Scientist: The target is RlpA, an endolytic peptidoglycan transglycosylase from Alphaproteobacteria. The site spans strands, loops and a short helix, and the binder has 68 residues in three helices.

Target sequence: MAGFRTAALLAALAVTAAACGSSRGIPGPTGTPYRGYIVGQPYQINGRTYYPREDLGYDRTGTASWYGSDFHGRRTANGETYDMNAMTAAHPTLPMPTIVRVTNLENGRSVIVRINDRGPFAEDRIIDMSRAGARELGFESQGLARVRVTVLREATLQLKRAAGVAAVAPPAPAVPFARAEAPR

Starting binder: MDERLDAALKMAFPYIEDNPNADPAELAREILAEYKRRRGDDGPDDDDDEILAILAEAIEQPQAALRR

Here is the predicted structure of the unmutated complex.
Amino acid sequence: MAGFRTAALLAALAVTAAACGSSRGIPGPTGTPYRGYIVGQPYQINGRTYYPREDLGYDRTGTASWYGSDFHGRRTANGETYDMNAMTAAHPTLPMPTIVRVTNLENGRSVIVRINDRGPFAEDRIIDMSRAGARELGFESQGLARVRVTVLREATLQLKRAAGVAAVAPPAPAVPFARAEAPR
Amino acid sequence: MDERLDAALKMAFPYIEDNPNADPAELAREILAEYKRRRGDDGPDDDDDEILAILAEAIEQPQAALRR
Repeated sequence: MAGFRTAALLAALAVTAAACGSSRGIPGPTGTPYRGYIVGQPYQINGRTYYPREDLGYDRTGTASWYGSDFHGRRTANGETYDMNAMTAAHPTLPMPTIVRVTNLENGRSVIVRINDRGPFAEDRIIDMSRAGARELGFESQGLARVRVTVLREATLQLKRAAGVAAVAPPAPAVPFARAEAPR
Repeated sequence: MDERLDAALKMAFPYIEDNPNADPAELAREILAEYKRRRGDDGPDDDDDEILAILAEAIEQPQAALRR
């Protein structure tokens, strides 16, 4: 019962936001929900500067964590919607999307995920998995795992090319400025 | 605080490219407030001012690069 009430409240808020569209204060990330291929700008947190860049030879080990329901339904850094049940991850510097294989070095399991978000922002962690990713890697309940992260070059290049084609294809703007959607 | 800060920073990234001219401090306040609402904690916290300052810095630098 409590779960349904919470879900109903979230659903009602979402419907209200969709219906009103423009009633928020400072506009959130309500523009194009998908941006194709994003390398990103340098950014600084507490004196540490991060330099997003392409790195098709990326192969690093480190600690993975995962992030959960607090983010479910929010926009990710590349404009997708975070779905904790999808095979995605956050990375501080790889472009979005990048396709990576993540291998749990403690149990030998591997998954393939799409980088669609930024983070983690801590020196002791190199990747934040979706909940589904952490579950498939077998570390959801433990919270952390030692992993190897490798970029899958060809899969990444296929998505980069597809993003270029999608960016050229003209998705209709949601509404031309002077006209509403065509009458039905 | 580190978990709260990390989460708030992650939530900030969708705003940066879409709002290059918005006030970073106001964005930071909205982001932290939304994070708290999703966790069910709308009250003040001892480290909120520090988190807001770090968020505003992280937002402002890329905004300035995009405006140039």

Colleague: All structures and binding effects here are model predictions, so experiments might disagree. Each design changes the template, our best binder so far.

Scientist: Binder E30 has no steady contact, while E34 forms a salt bridge with target R74. Is E30M/E34T expected to raise or lower affinity?

Colleague: It is expected to lower it. No reliable pose emerges. Losing the charge pair may matter, though M30 could share the blame.

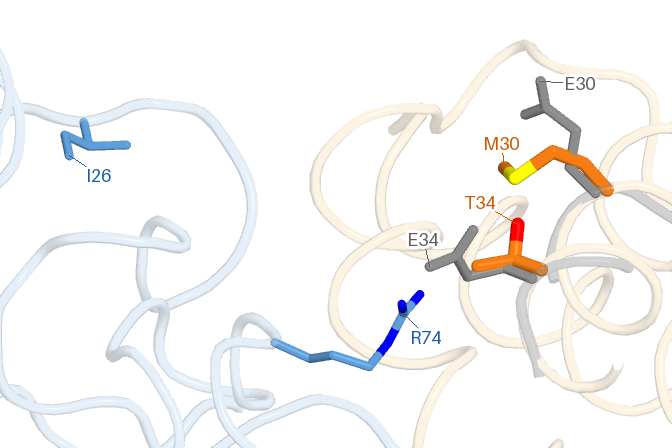
E34T and E30M with target I26 and R74; old side chains are gray, new ones orange and target residues blue. Only one of the repeated predictions is pictured each time, with dashes for its possible hydrogen bonds; only those that persist from model to model count as bonds in the text.

Scientist: Should L9F/P14N/E26Y bind worse than the template? L9 rests against target I45 and F121, P14 against R75, T76 and A77, and E26 has no lasting partner.

Colleague: Yes, far worse in the prediction, with no dependable pose. Phenylalanine may crowd its neighbours, or asparagine may pack less well than proline.

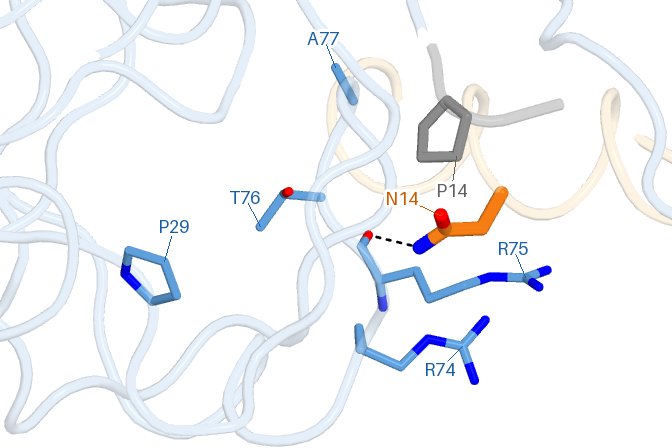
P14N with target R75, T76 and A77.

Scientist: A58, in the third helix, grazes target Q44 and I45. Would A58N compromise the binder's hold?

Colleague: Yes, likely severely, and the model cannot place the binder with confidence. The spot may have little room for anything beyond a methyl group.

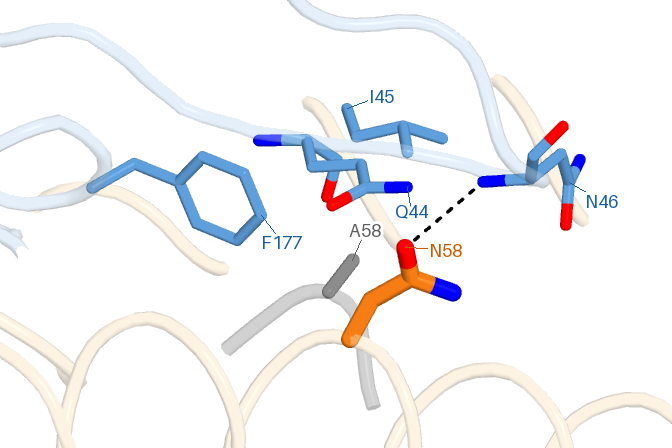
A58N with target Q44, I45 and N46.

Scientist: A7 leans on target F71, and Q61 hydrogen-bonds to Q44. Would you expect A7G/Q61N to destabilise the complex?

Colleague: No, it is likely stabilised, so this becomes the template. G7 only brushes F71, and N61 has no steady contact. The binder shifts, bringing Y15 against target I26 and P27 and E30 against I26, while P14 leaves A77 and E34 stops packing against R74. Smaller side chains may allow a better seating.

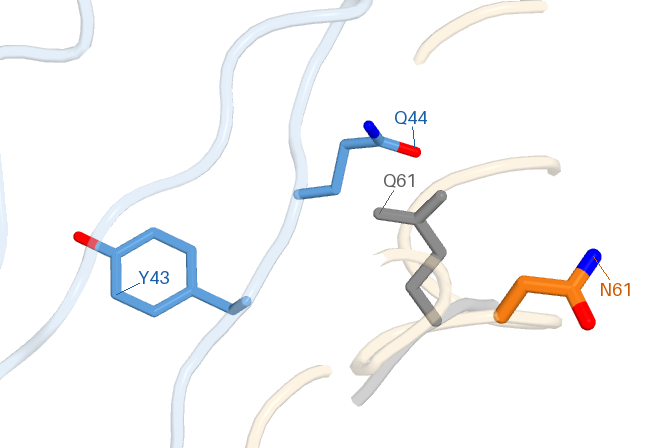
Q61N with target Y43 and Q44.

Scientist: F13 sits among target Y43, A77, R118 and F121, and Y15 against I26 and P27. How would F13L/Y15A fare?

Colleague: Likely worse than the template. In a different pose, L13 reaches only R118 and F121, and A15 loses its partners. Either missing ring could account for it.

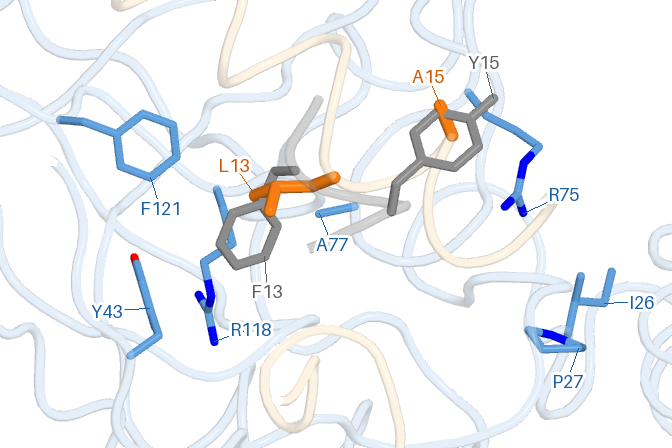
F13L and Y15A with target I26, P27, Y43, R118 and F121.

Scientist: In the third helix, I54 touches target N46 and L66 touches P42. Does I54F/L66F improve complementarity?

Colleague: No, predicted binding worsens greatly and the pose becomes uncertain. One or both rings may be too bulky.

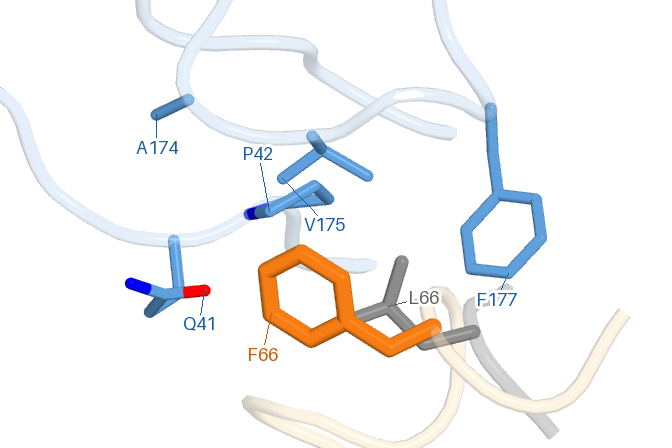
L66F with target Q41 and P42.

Scientist: Is L9I/E17Q/P62L expected to enhance or reduce affinity? L9 contacts target I45 and F121, E17 skims I38, G40 and A77, and P62 skims Y43 and Q44.

Colleague: It is expected to enhance it, and we keep all three. I9 retains both partners, Q17 hydrogen-bonds to target R35, and L62 lies against Y43. As the pose shifts, binder D18 pairs with R75 and E30 leaves I26. The added packing and polar contacts plausibly help, but no change can be singled out.

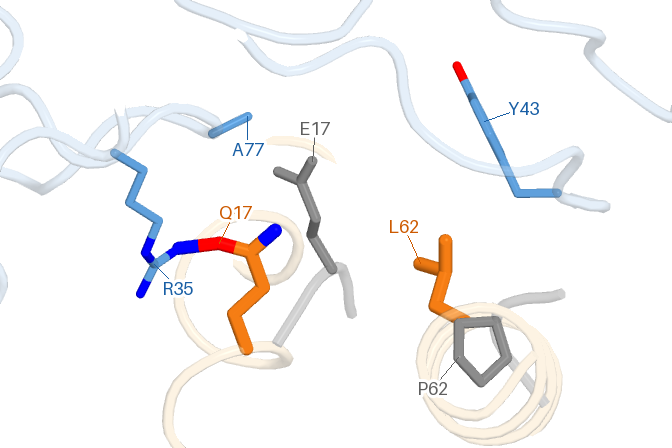
E17Q and P62L with target R35, Y43 and A77.

Scientist: D18 now forms salt bridges with target R35 and R75. Should D18S bind worse?

Colleague: Yes, it is predicted to. The binder moves, and S18 holds on to nothing. A short, neutral side chain presumably cannot replace a carboxylate between arginines.

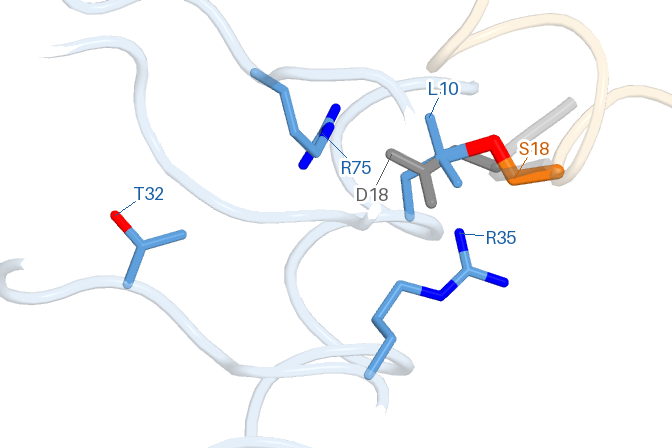
D18S with target R35 and R75.

Scientist: I9 lies against target I45 and F121. R38 hydrogen-bonds to the backbone of D70 and H72 and rests on D70 and R74. Would I9E/R38Q loosen the hold?

Colleague: Yes, probably by a lot, and no trustworthy pose remains. Burying a charge in a hydrophobic patch is costly, and glutamine may fall short of those backbone groups.

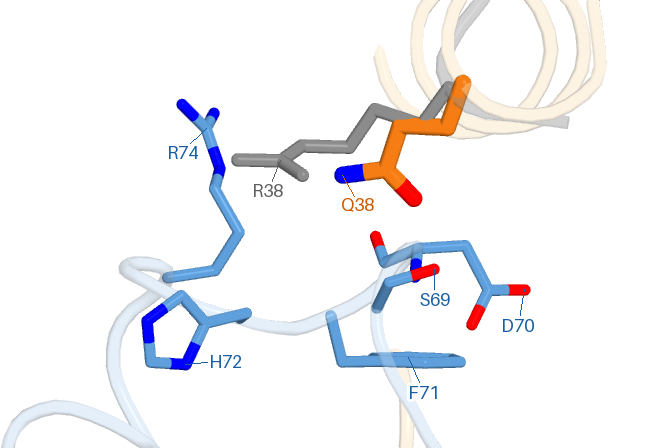
R38Q with target D70, H72 and R74.

Scientist: A58 lightly touches target Q44 and I45, and N61 just reaches Q44. Would A58L/N61Y destabilise the complex?

Colleague: Yes, likely greatly. L58 meets target Y43 and I45, Y61 meets P42 and Y43, and Q17 bonds to the A77 backbone. But the binder shifts, and R39 no longer packs against D70. As with A58N, extra bulk may disturb the fit despite these new contacts.

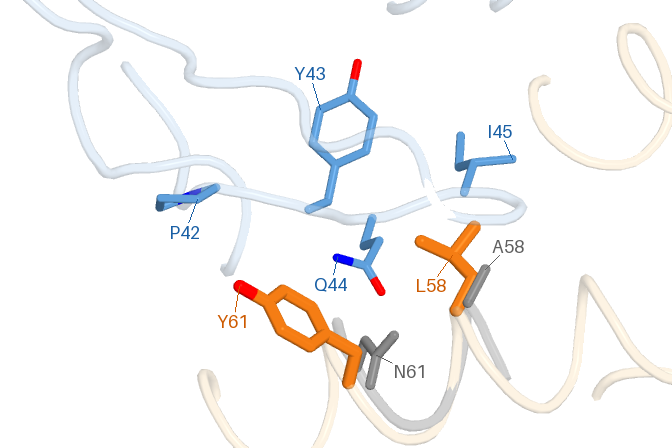
N61Y and A58L with target P42, Y43, Q44 and I45.

Scientist: K10 runs along target Y67 and F71, hydrogen-bonds to the R118 backbone and pairs with D128. How would K10F fare?

Colleague: Likely far worse, with no credible pose. Lysine offers a greasy stem for the aromatics and a charged tip for the polar groups, and phenylalanine presumably cannot do both jobs.

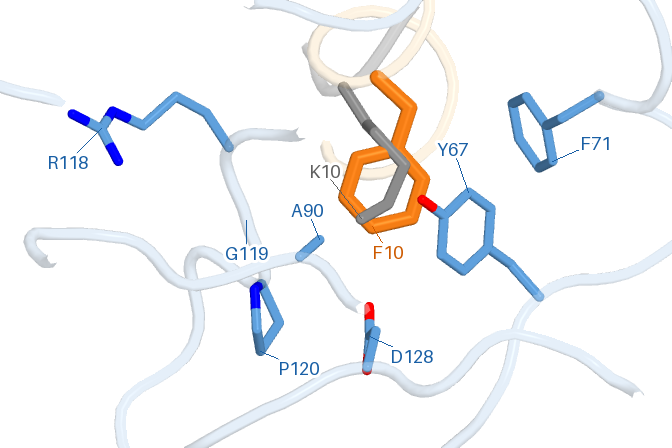
K10F with target Y67, F71, R118 and D128.

Scientist: L66, near the binder's C-terminus, now has no steady contact. Does L66A improve the fit?

Colleague: Yes, predicted binding improves, and it joins the template. The pose shifts, but A66 has no steady partner either, so the contacts don't explain the gain.

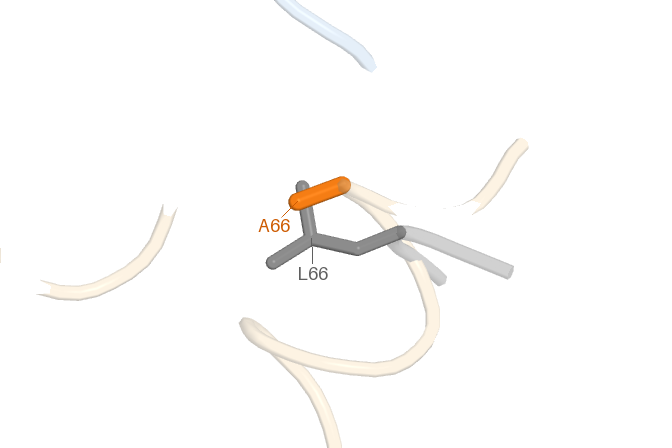
L66A, with no target residue close enough to draw.

Scientist: D6 touches target P120, hydrogen-bonds to the F121 backbone and pairs with R125, though it is also near the negative D128. K10 still engages Y67, F71, R118 and D128. What is D6T/K10Y expected to do to affinity?

Colleague: Reduce it sharply, leaving the pose unresolved. Both salt bridges become impossible. Given K10F, the aromatic at position 10 may be enough, so the cost of D6T is unclear.

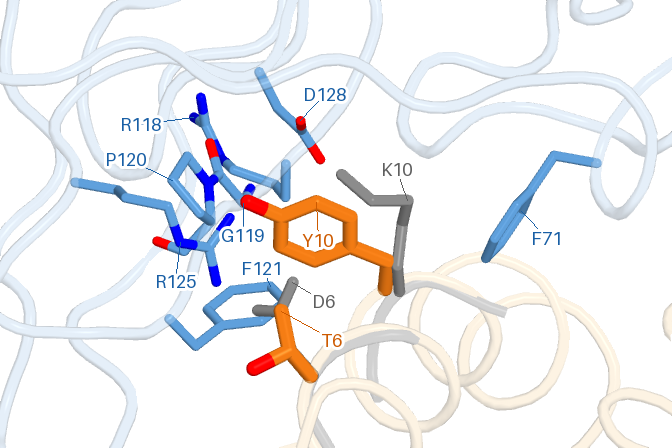
K10Y and D6T with target F71, R118, R125 and D128.

Scientist: In the second helix, R37 has no regular partner, R38 bonds to the target backbone at D70 and H72, and R39 pairs with D70. Should R37H/R38L/R39N bind worse?

Colleague: Yes, far worse by prediction. H37 stays free, L38 only rests on R74, and N39 touches D70 without a salt bridge. Losing the polar grip around D70 is the likely cause.

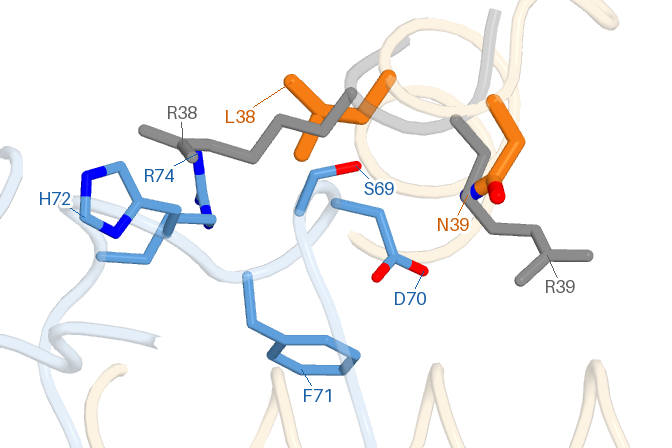
R38L and R39N with target D70, H72 and R74.

Scientist: Neither R37 nor I59, in the third helix, steadily contacts the target. Would R37S/I59V compromise the hold?

Colleague: Unlikely; it would probably tighten, so both are carried forward. The pose shifts, yet neither new residue gains a partner, leaving the improvement unexplained.

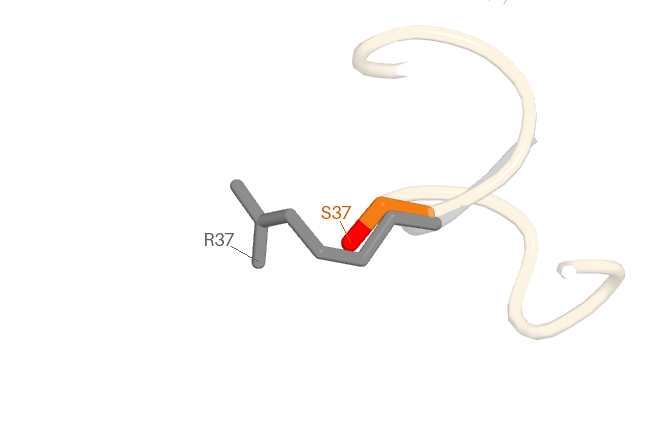
R37S, with no target residue near enough to show.

Scientist: E34 forms a salt bridge with target R74, and R38 keeps its backbone bonds to D70 and H72. Would E34D/R38M destabilise the complex?

Colleague: Yes, it likely would. D34 keeps the salt bridge but loses its packing. M38 lies against D70, F71 and R74 without those hydrogen bonds. Every design replacing R38 ranks lower, which suggests the bonds matter, although each includes other changes.

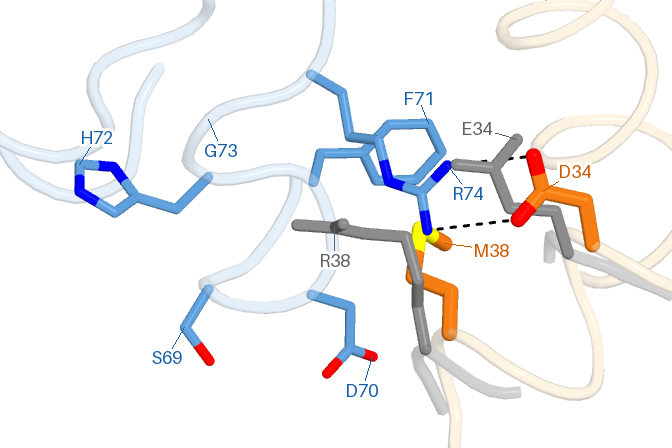
R38M and E34D with target D70, F71, H72 and R74.

Scientist: Which design is best overall?

Colleague: The one carrying A7G/L9I/E17Q/R37S/I59V/Q61N/P62L/L66A. It is predicted to bind far better than the start, with a confidently modelled interface.

Its sequence: MDERLDGAIKMAFPYIQDNPNADPAELAREILAEYKSRRGDDGPDDDDDEILAILAEAVENLQAAARR

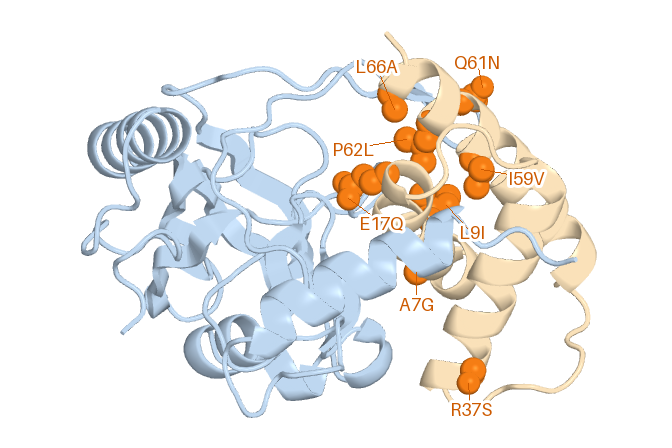
The final complex, with the target pale blue, the binder pale orange and side chains that differ from the start as orange spheres.

Scientist: So what does this target want from a binder?

Colleague: In the first helix, the predictions favor a lysine at position 10 reaching target D128 and an acid at 18 facing R75, both tested singly. The best design also has D6 pairing with target R125, an aliphatic I9 against I45 and F121, and an aromatic F13 among Y43, A77, R118 and F121. P14 rests on R75, and Q17 bonds to the A77 backbone.

In the second helix, they favor keeping E34 opposite target R74 and the arginines at 38 and 39 around D70. In the third, they favor a small residue at 58, alanine over leucine at 66, and possibly leucine at 62 against target Y43. They argue against aromatics at 10, added bulk beside target Q44 and I45, and trading the binder's charged anchors for neutral side chains.